# Fitting a minibinder to a thioesterase's strand and helix

An exposed β-strand poses an awkward chemical problem. Its backbone offers hydrogen bonds only to a partner that lines up with it, while the surrounding side chains mix greasy patches with charges. A 63-residue minibinder faced such a site on a YbgC/FadM family acyl-CoA thioesterase from Burkholderiales. All structures and outcomes here were computed, and none was measured at the bench.

Target sequence: MQNSALSNINVSSTPGHFSIVLRVYNQDIDAGRMVYVGNYMNFMERARTEWFHHLGLNQRFVERHYRAFFVARDLHLDCFSPAYLDDVLKVSIRVKSLGRTKMVWAHTIERDGILASADLTAVWVDLKSLKPVAMPPEVREKFQAEFERRVLPEAALQATV

Starting binder: MLREFRPVRIHVYQDEGERTVNVIMEVDGSLLEEDIEMFRDFFRKNFRRIIEEKGLEFIFEVR

In silico complex, binder last:
Amino acid sequence: MQNSALSNINVSSTPGHFSIVLRVYNQDIDAGRMVYVGNYMNFMERARTEWFHHLGLNQRFVERHYRAFFVARDLHLDCFSPAYLDDVLKVSIRVKSLGRTKMVWAHTIERDGILASADLTAVWVDLKSLKPVAMPPEVREKFQAEFERRVLPEAALQATV
Amino acid sequence: MLREFRPVRIHVYQDEGERTVNVIMEVDGSLLEEDIEMFRDFFRKNFRRIIEEKGLEFIFEVR
């Protein structure tokens, strides 16, 4: 871990777009080598965790206060290219769609181009029964505000030439 | 990982009728069995809570 004033995680928020910047550490790669597909999911989860904290919806608070949480029901993940130790990655997340009990969150991971992307369908479920229930209005409002902001620029999804 | 990266596409979904959590991995090329097992374990851990709480069967396929 570096001891600089510049950490490996930087948070950026623009209308409809939340991102973090992280460095790939040895702990993020298997056997001290290349980042596996599973580690792309871990990077996306880090971004989601930071995004939830930014929104005041960190998992521990949500479970305790609402007796509910988001559970993944569907994931479409595309992994195009590898990331390596010491790479600096930008991991972005936005609300792609928003319903009563579920949402789709779109993720991208990029270095010099897009390395991976994912659409995750998350469902708000009761902690005990694990059945879908409507999001509390104040929770939905936070994601509605994110959804109504500018979407991720299409340039982040285009192939470079 | 000590080998060449292979692009993959992954679809994870729950099937309410079959009561399963399904992970379908599409690979452009072949994977070593070691990598397949590593991915299987990774997804099983990520969905452990729902699998155990709802008594779902975990299905992992490579195509």

The binder's first strand paired with the target's L75, L77 and C79, and its helix lay across the neighboring surface. At each step, a script made one or two swaps in the parent, the best binder so far.

## The helix face and the N-terminal loop

Step 1 was F42→Y, at a binder helix position resting against the target's M41 and N42. Binding was expected to be stronger than the parent's. Tyrosine kept the M41 contact and hydrogen-bonded to the target's E45, so its hydroxyl probably suited this border between greasy and charged surface. The swap was carried forward.

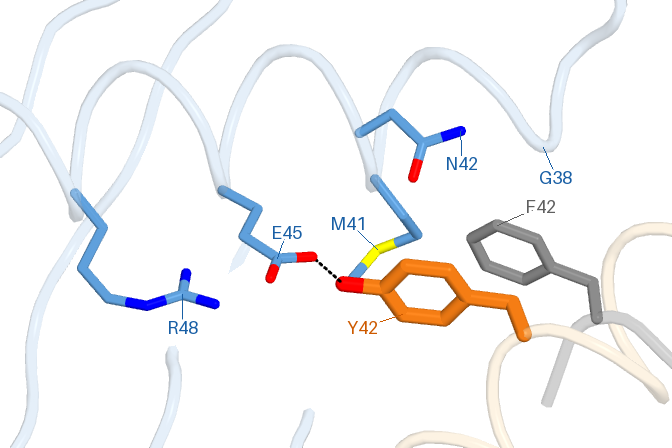
F42→Y beside the target's M41, N42 and E45, with the old side chain in gray, the new one in orange and target residues in blue. Throughout, dashed lines are the polar contacts of just the one model drawn; the text follows the consensus of the predictions, so the two can differ.

Step 2 was F5→Y/F43→Q. The binder's loop residue F5 nestled among the target's M34, V37 and C79 through P82, while F43, on the helix, touched the target's L75. The binder ended up with far worse predicted binding. Y5 lost the target's V37 and C79, and Q43 only grazed its M41. Both swaps added polarity at greasy contacts, and either could have been responsible.

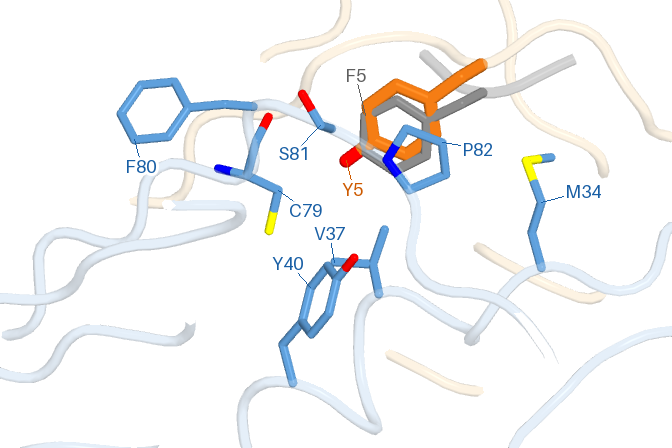
F5→Y among the target's M34, V37, Y40 and C79 through P82.

Step 3, M38→L, replaced a helix methionine lying against the target's Y36 and G38. The change seemed plainly unfavorable to modelled binding. Leucine found no lasting contact, and the binder's F5, F39 and F43 each lost some packing, although Y42 gained a hold on the target's G38. Leucine's particular shape may have fitted poorly here.

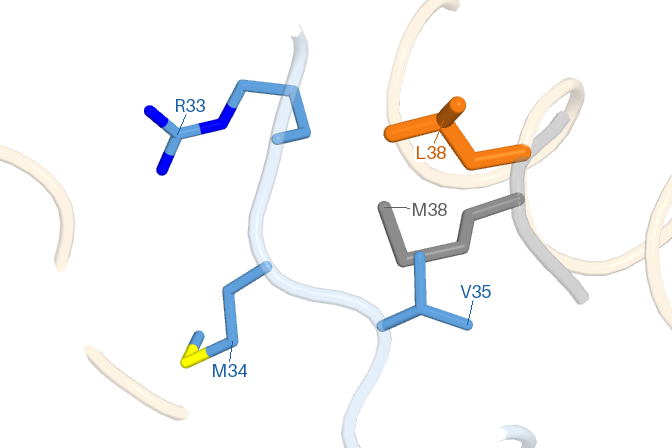
M38→L near the target's R33, M34 and V35, with the old binder laid onto the new pose.

## The end of the strand and the nearby helix

Step 4, Q14→W, changed a binder strand residue that hydrogen-bonded to the backbone of the target's A72. This was predicted to enhance affinity. Tryptophan preserved that bond and added packing against the target's V71 and R73, probably because its broad ring covered nonpolar surface while still offering an NH. It joined the parent.

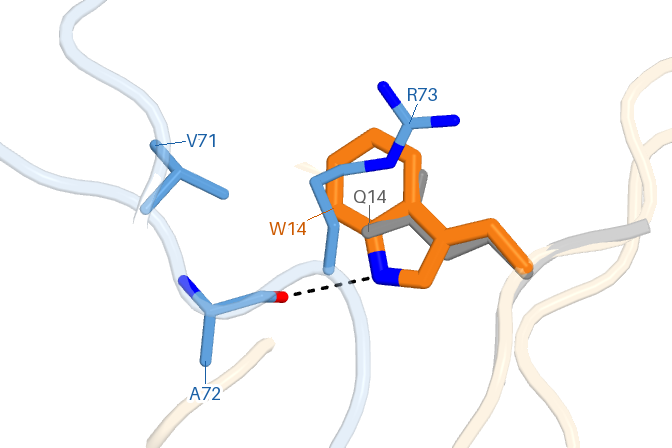
Q14→W next to the target's V71, A72 and R73.

Step 5 was K45→R, at a helix position with no persistent target contact. Expected binding was on par with the parent's. Arginine merely brushed the target's N42 and E45, apparently too lightly to matter, and the parent stayed.

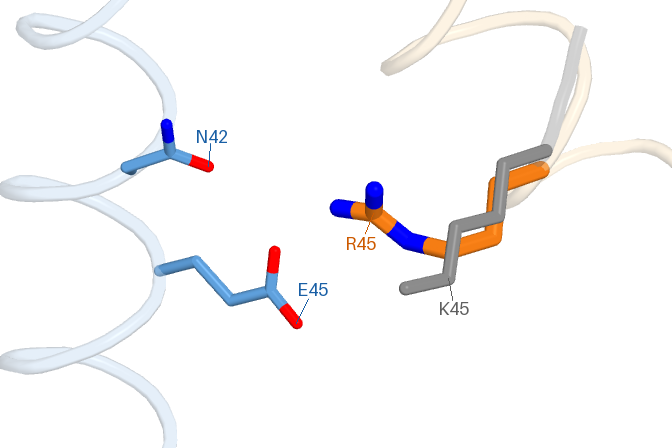
K45→R near the target's N42 and E45.

Step 6, Y13→F, removed a hydroxyl from a strand residue that skimmed the target's R73 and D74. The binder came out modelled to bind about as well as before. Phenylalanine made the same faint contacts, suggesting that the hydroxyl did little. The swap was not kept.

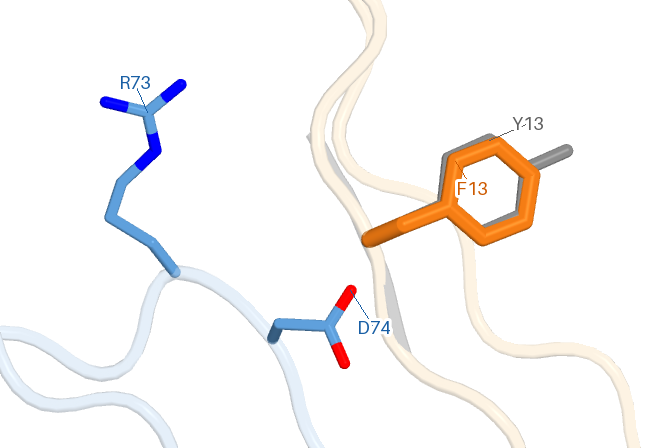
Y13→F beside the target's R73 and D74.

## The helix across target Y36 and A72

Step 7 tried M38→L in the parent that now carried W14, where methionine still met the target's Y36 and G38. In the prediction, it was strongly unfavorable to binding. Leucine again failed to engage, and the binder lost the hydrogen bonds from W14 to target A72 and from Y42 to target E45. A local misfit seemed to spread across the interface.

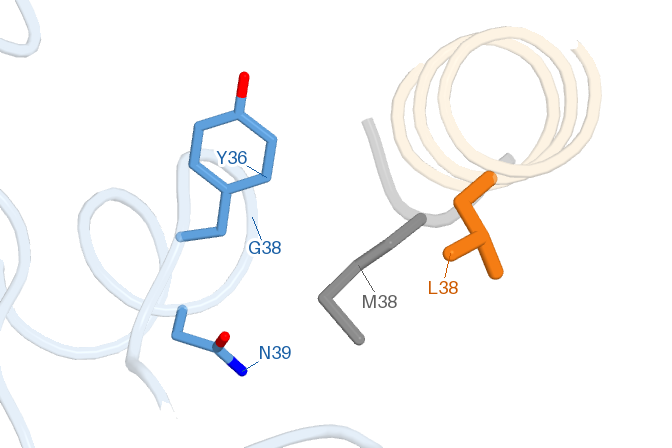
M38→L near the target's Y36, G38 and N39.

Step 8 combined M38→I/F47→L. Besides replacing that methionine, it removed a helix ring that rested on the target's A72. The pair brought a large computed drop in affinity. Isoleucine kept the target's Y36 and G38, but L47 hardly reached its V71, and W14 lost its bond to target A72. This cast suspicion on the smaller residue at 47 without isolating it.

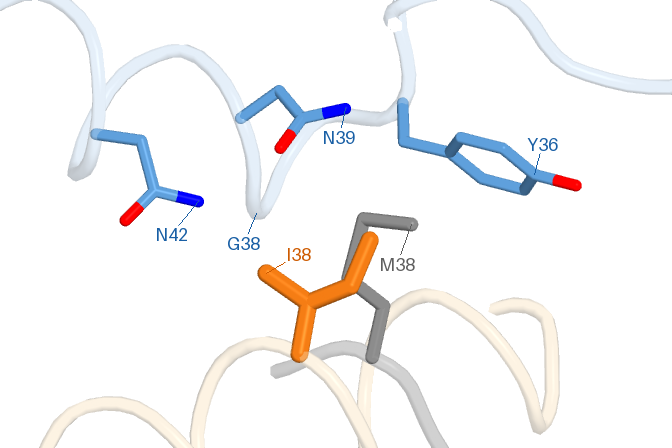
M38→I beside the target's Y36, G38, N39 and N42.

## The paired strand and the interface rim

Step 9 was V12→K. The binder's valine both packed against the target's L75 and paired with its backbone. Binding was expected to be weaker than the parent's. The pose shifted, lysine lay against the target's R73, and the binder's V8 lost its backbone bond to target C79. A compact valine probably seated the strand better than a long, charged chain.

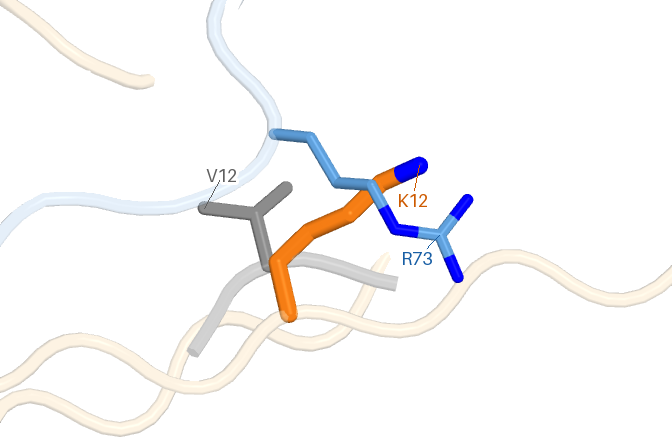
V12→K near the target's R73, with the old binder laid onto the new pose.

Step 10, E37→R/E53→K, reversed two charges on the binder's helix. E37 had no regular partner, while E53 leaned on the target's L130. The binder ended up with better predicted binding. K53 kept that contact and hydrogen-bonded to the backbone of the target's K128, whereas R37 stayed free. The new bond was a plausible cause, but a broader charge effect could not be excluded. Both swaps were carried forward.

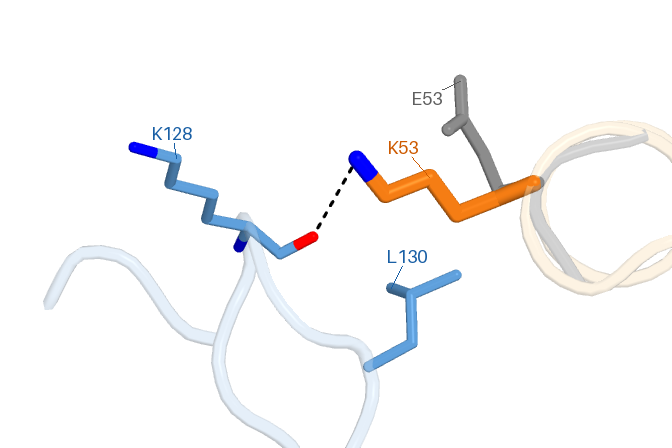
E53→K beside the target's K128 and L130.

Step 11, E33→P, changed a helix residue that lay clear of the target. It appeared inconsequential for modelled binding. Proline made no contact either, and was perhaps tolerated because it sat near the start of the helix. The parent was unchanged.

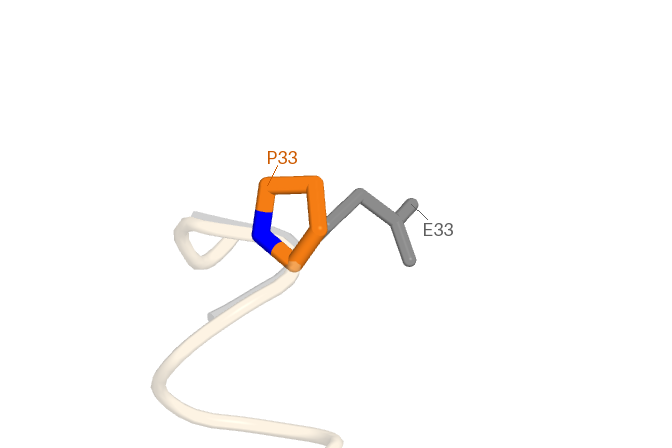
E33→P, with no target residue close enough to be drawn.

Step 12 was L2→I/R9→D. The binder's L2 touched the target's G32, and R9 formed a salt bridge with its D78. Together the swaps were predicted to reduce affinity. I2 lost contact, D9 hydrogen-bonded to the target's H76, and the strand slid by two residues: V8 now paired with target L77 and I10 with target L75. Repulsion between D9 and the target's D78 could explain the slip, though neither swap was tried alone.

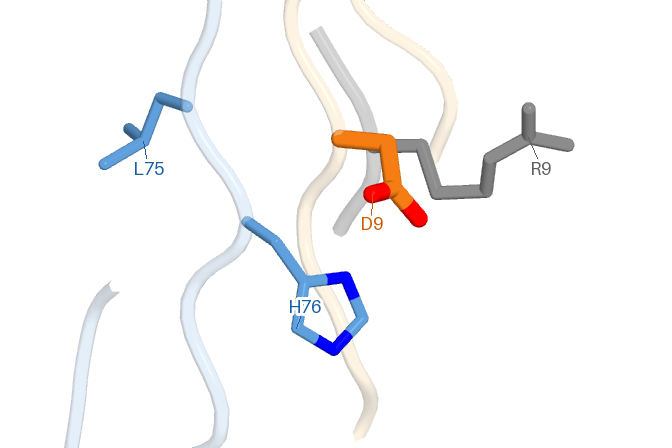
R9→D near the target's L75 and H76, with the old binder laid onto the new pose.

## The neighborhood of target A72 and R73

Step 13 paired Y13→F/F47→L. The binder's Y13 lightly met the target's R73 and D74, and F47 covered its A72. Expected binding was far weaker than the parent's. F13 behaved much like tyrosine, but L47 had no dependable contact, and the binder's E34 and D35 came off the target's Y36. Since Y13→F alone had been neutral in an earlier parent, losing the ring at 47 was the likelier cause.

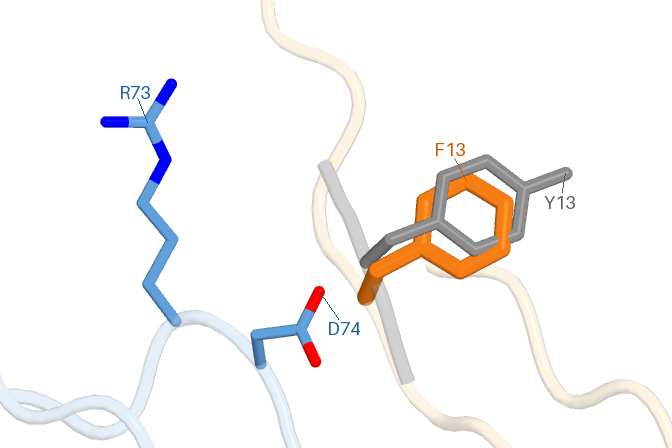
Y13→F next to the target's R73 and D74.

Step 14, V12→I, added one carbon to the valine paired with the target's L75. The binder ended up binding much worse in the prediction. I12 paired with the target's R73 instead and touched its A72, while the binder lost W14's bond to that alanine and E16's salt bridge to that arginine. Lysine had also left target L75, so the position probably had little room for anything larger than valine.

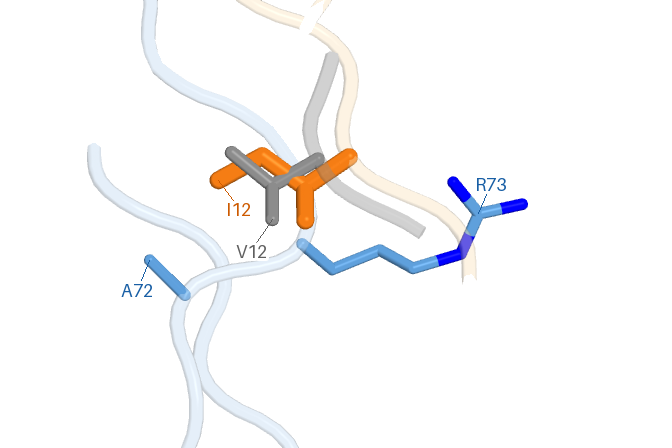
V12→I near the target's A72 and R73, with the old binder laid onto the new pose.

## Along the binder's helix

Step 15 revisited K45→R, with the lysine still making no consistent contact. The swap seemed to make little difference to computed binding. Arginine also stayed off the target, which likely explained the result, and it was not kept.

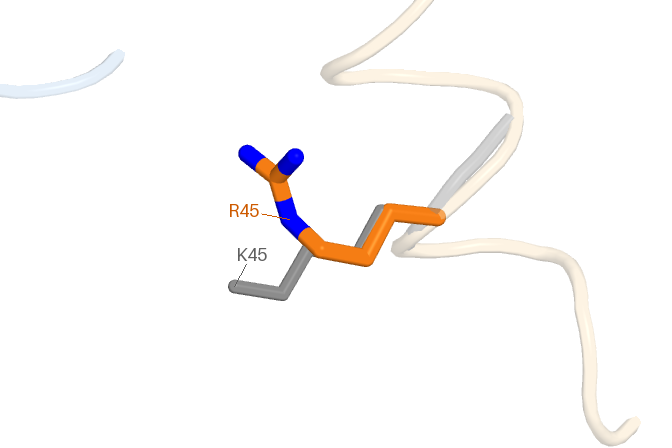
K45→R, with no target residue near enough to be shown.

Step 16 was M38→I alone, where methionine now touched the target's Y36, G38 and N39. It was predicted to be affinity-neutral, and the parent stayed. Isoleucine retained all those contacts, so the trouble with leucine probably lay in its exact shape rather than in branching as such. This also pointed to F47→L in step 8, although the parents differed.

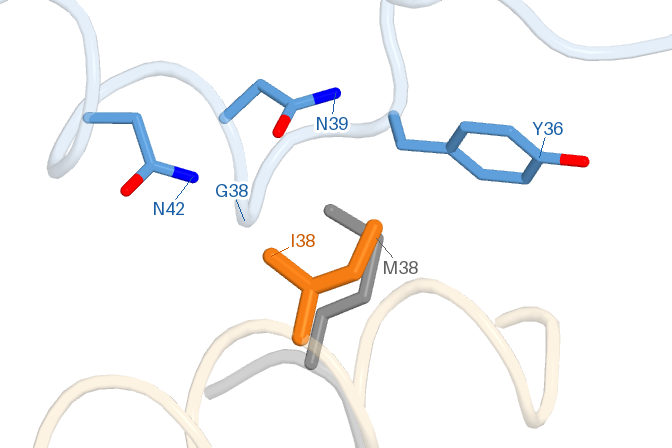
M38→I against the target's Y36, G38, N39 and N42.

## What this target wants

The best design carried F42→Y/Q14→W/E37→R/E53→K. It had a confidently modelled interface and far better predicted binding than the starting binder.

Final binder: MLREFRPVRIHVYWDEGERTVNVIMEVDGSLLEEDIRMFRDYFRKNFRRIIEKKGLEFIFEVR

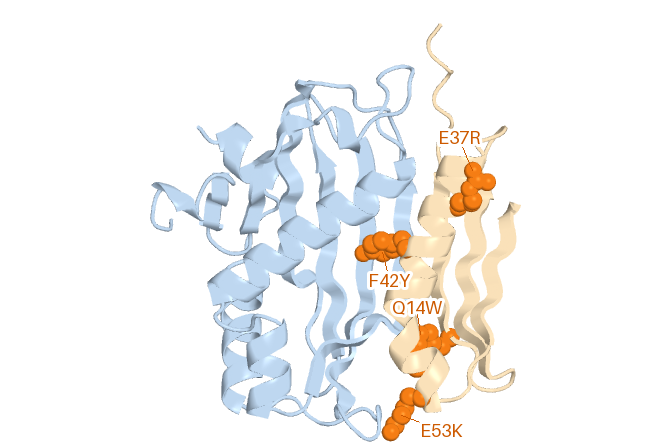
The whole final complex, with the target in pale blue, the binder in pale orange and side chains that differ from the start as orange spheres.

The predictions favored a binder strand held in register, with V8, I10 and V12 paired to the target's C79, L77 and L75. Valine suited position 12, where lysine and isoleucine both upset the pairing. Tryptophan at 14 covered the target's V71 and R73 while keeping a hydrogen bond. Arginine at 9, facing target D78, looked safer than an acid, though that evidence came from a double swap.

On the binder's helix, they favored methionine or isoleucine at 38, but not leucine, and tyrosine at 42 to reach the target's E45. R37 and K53 helped as a pair, with only K53 touching the target. Positions 13, 33 and 45 tolerated the swaps tried. Paired swaps also argued for keeping the phenylalanines at 5, 43 and 47, and against adding polarity at the first two or shrinking the third.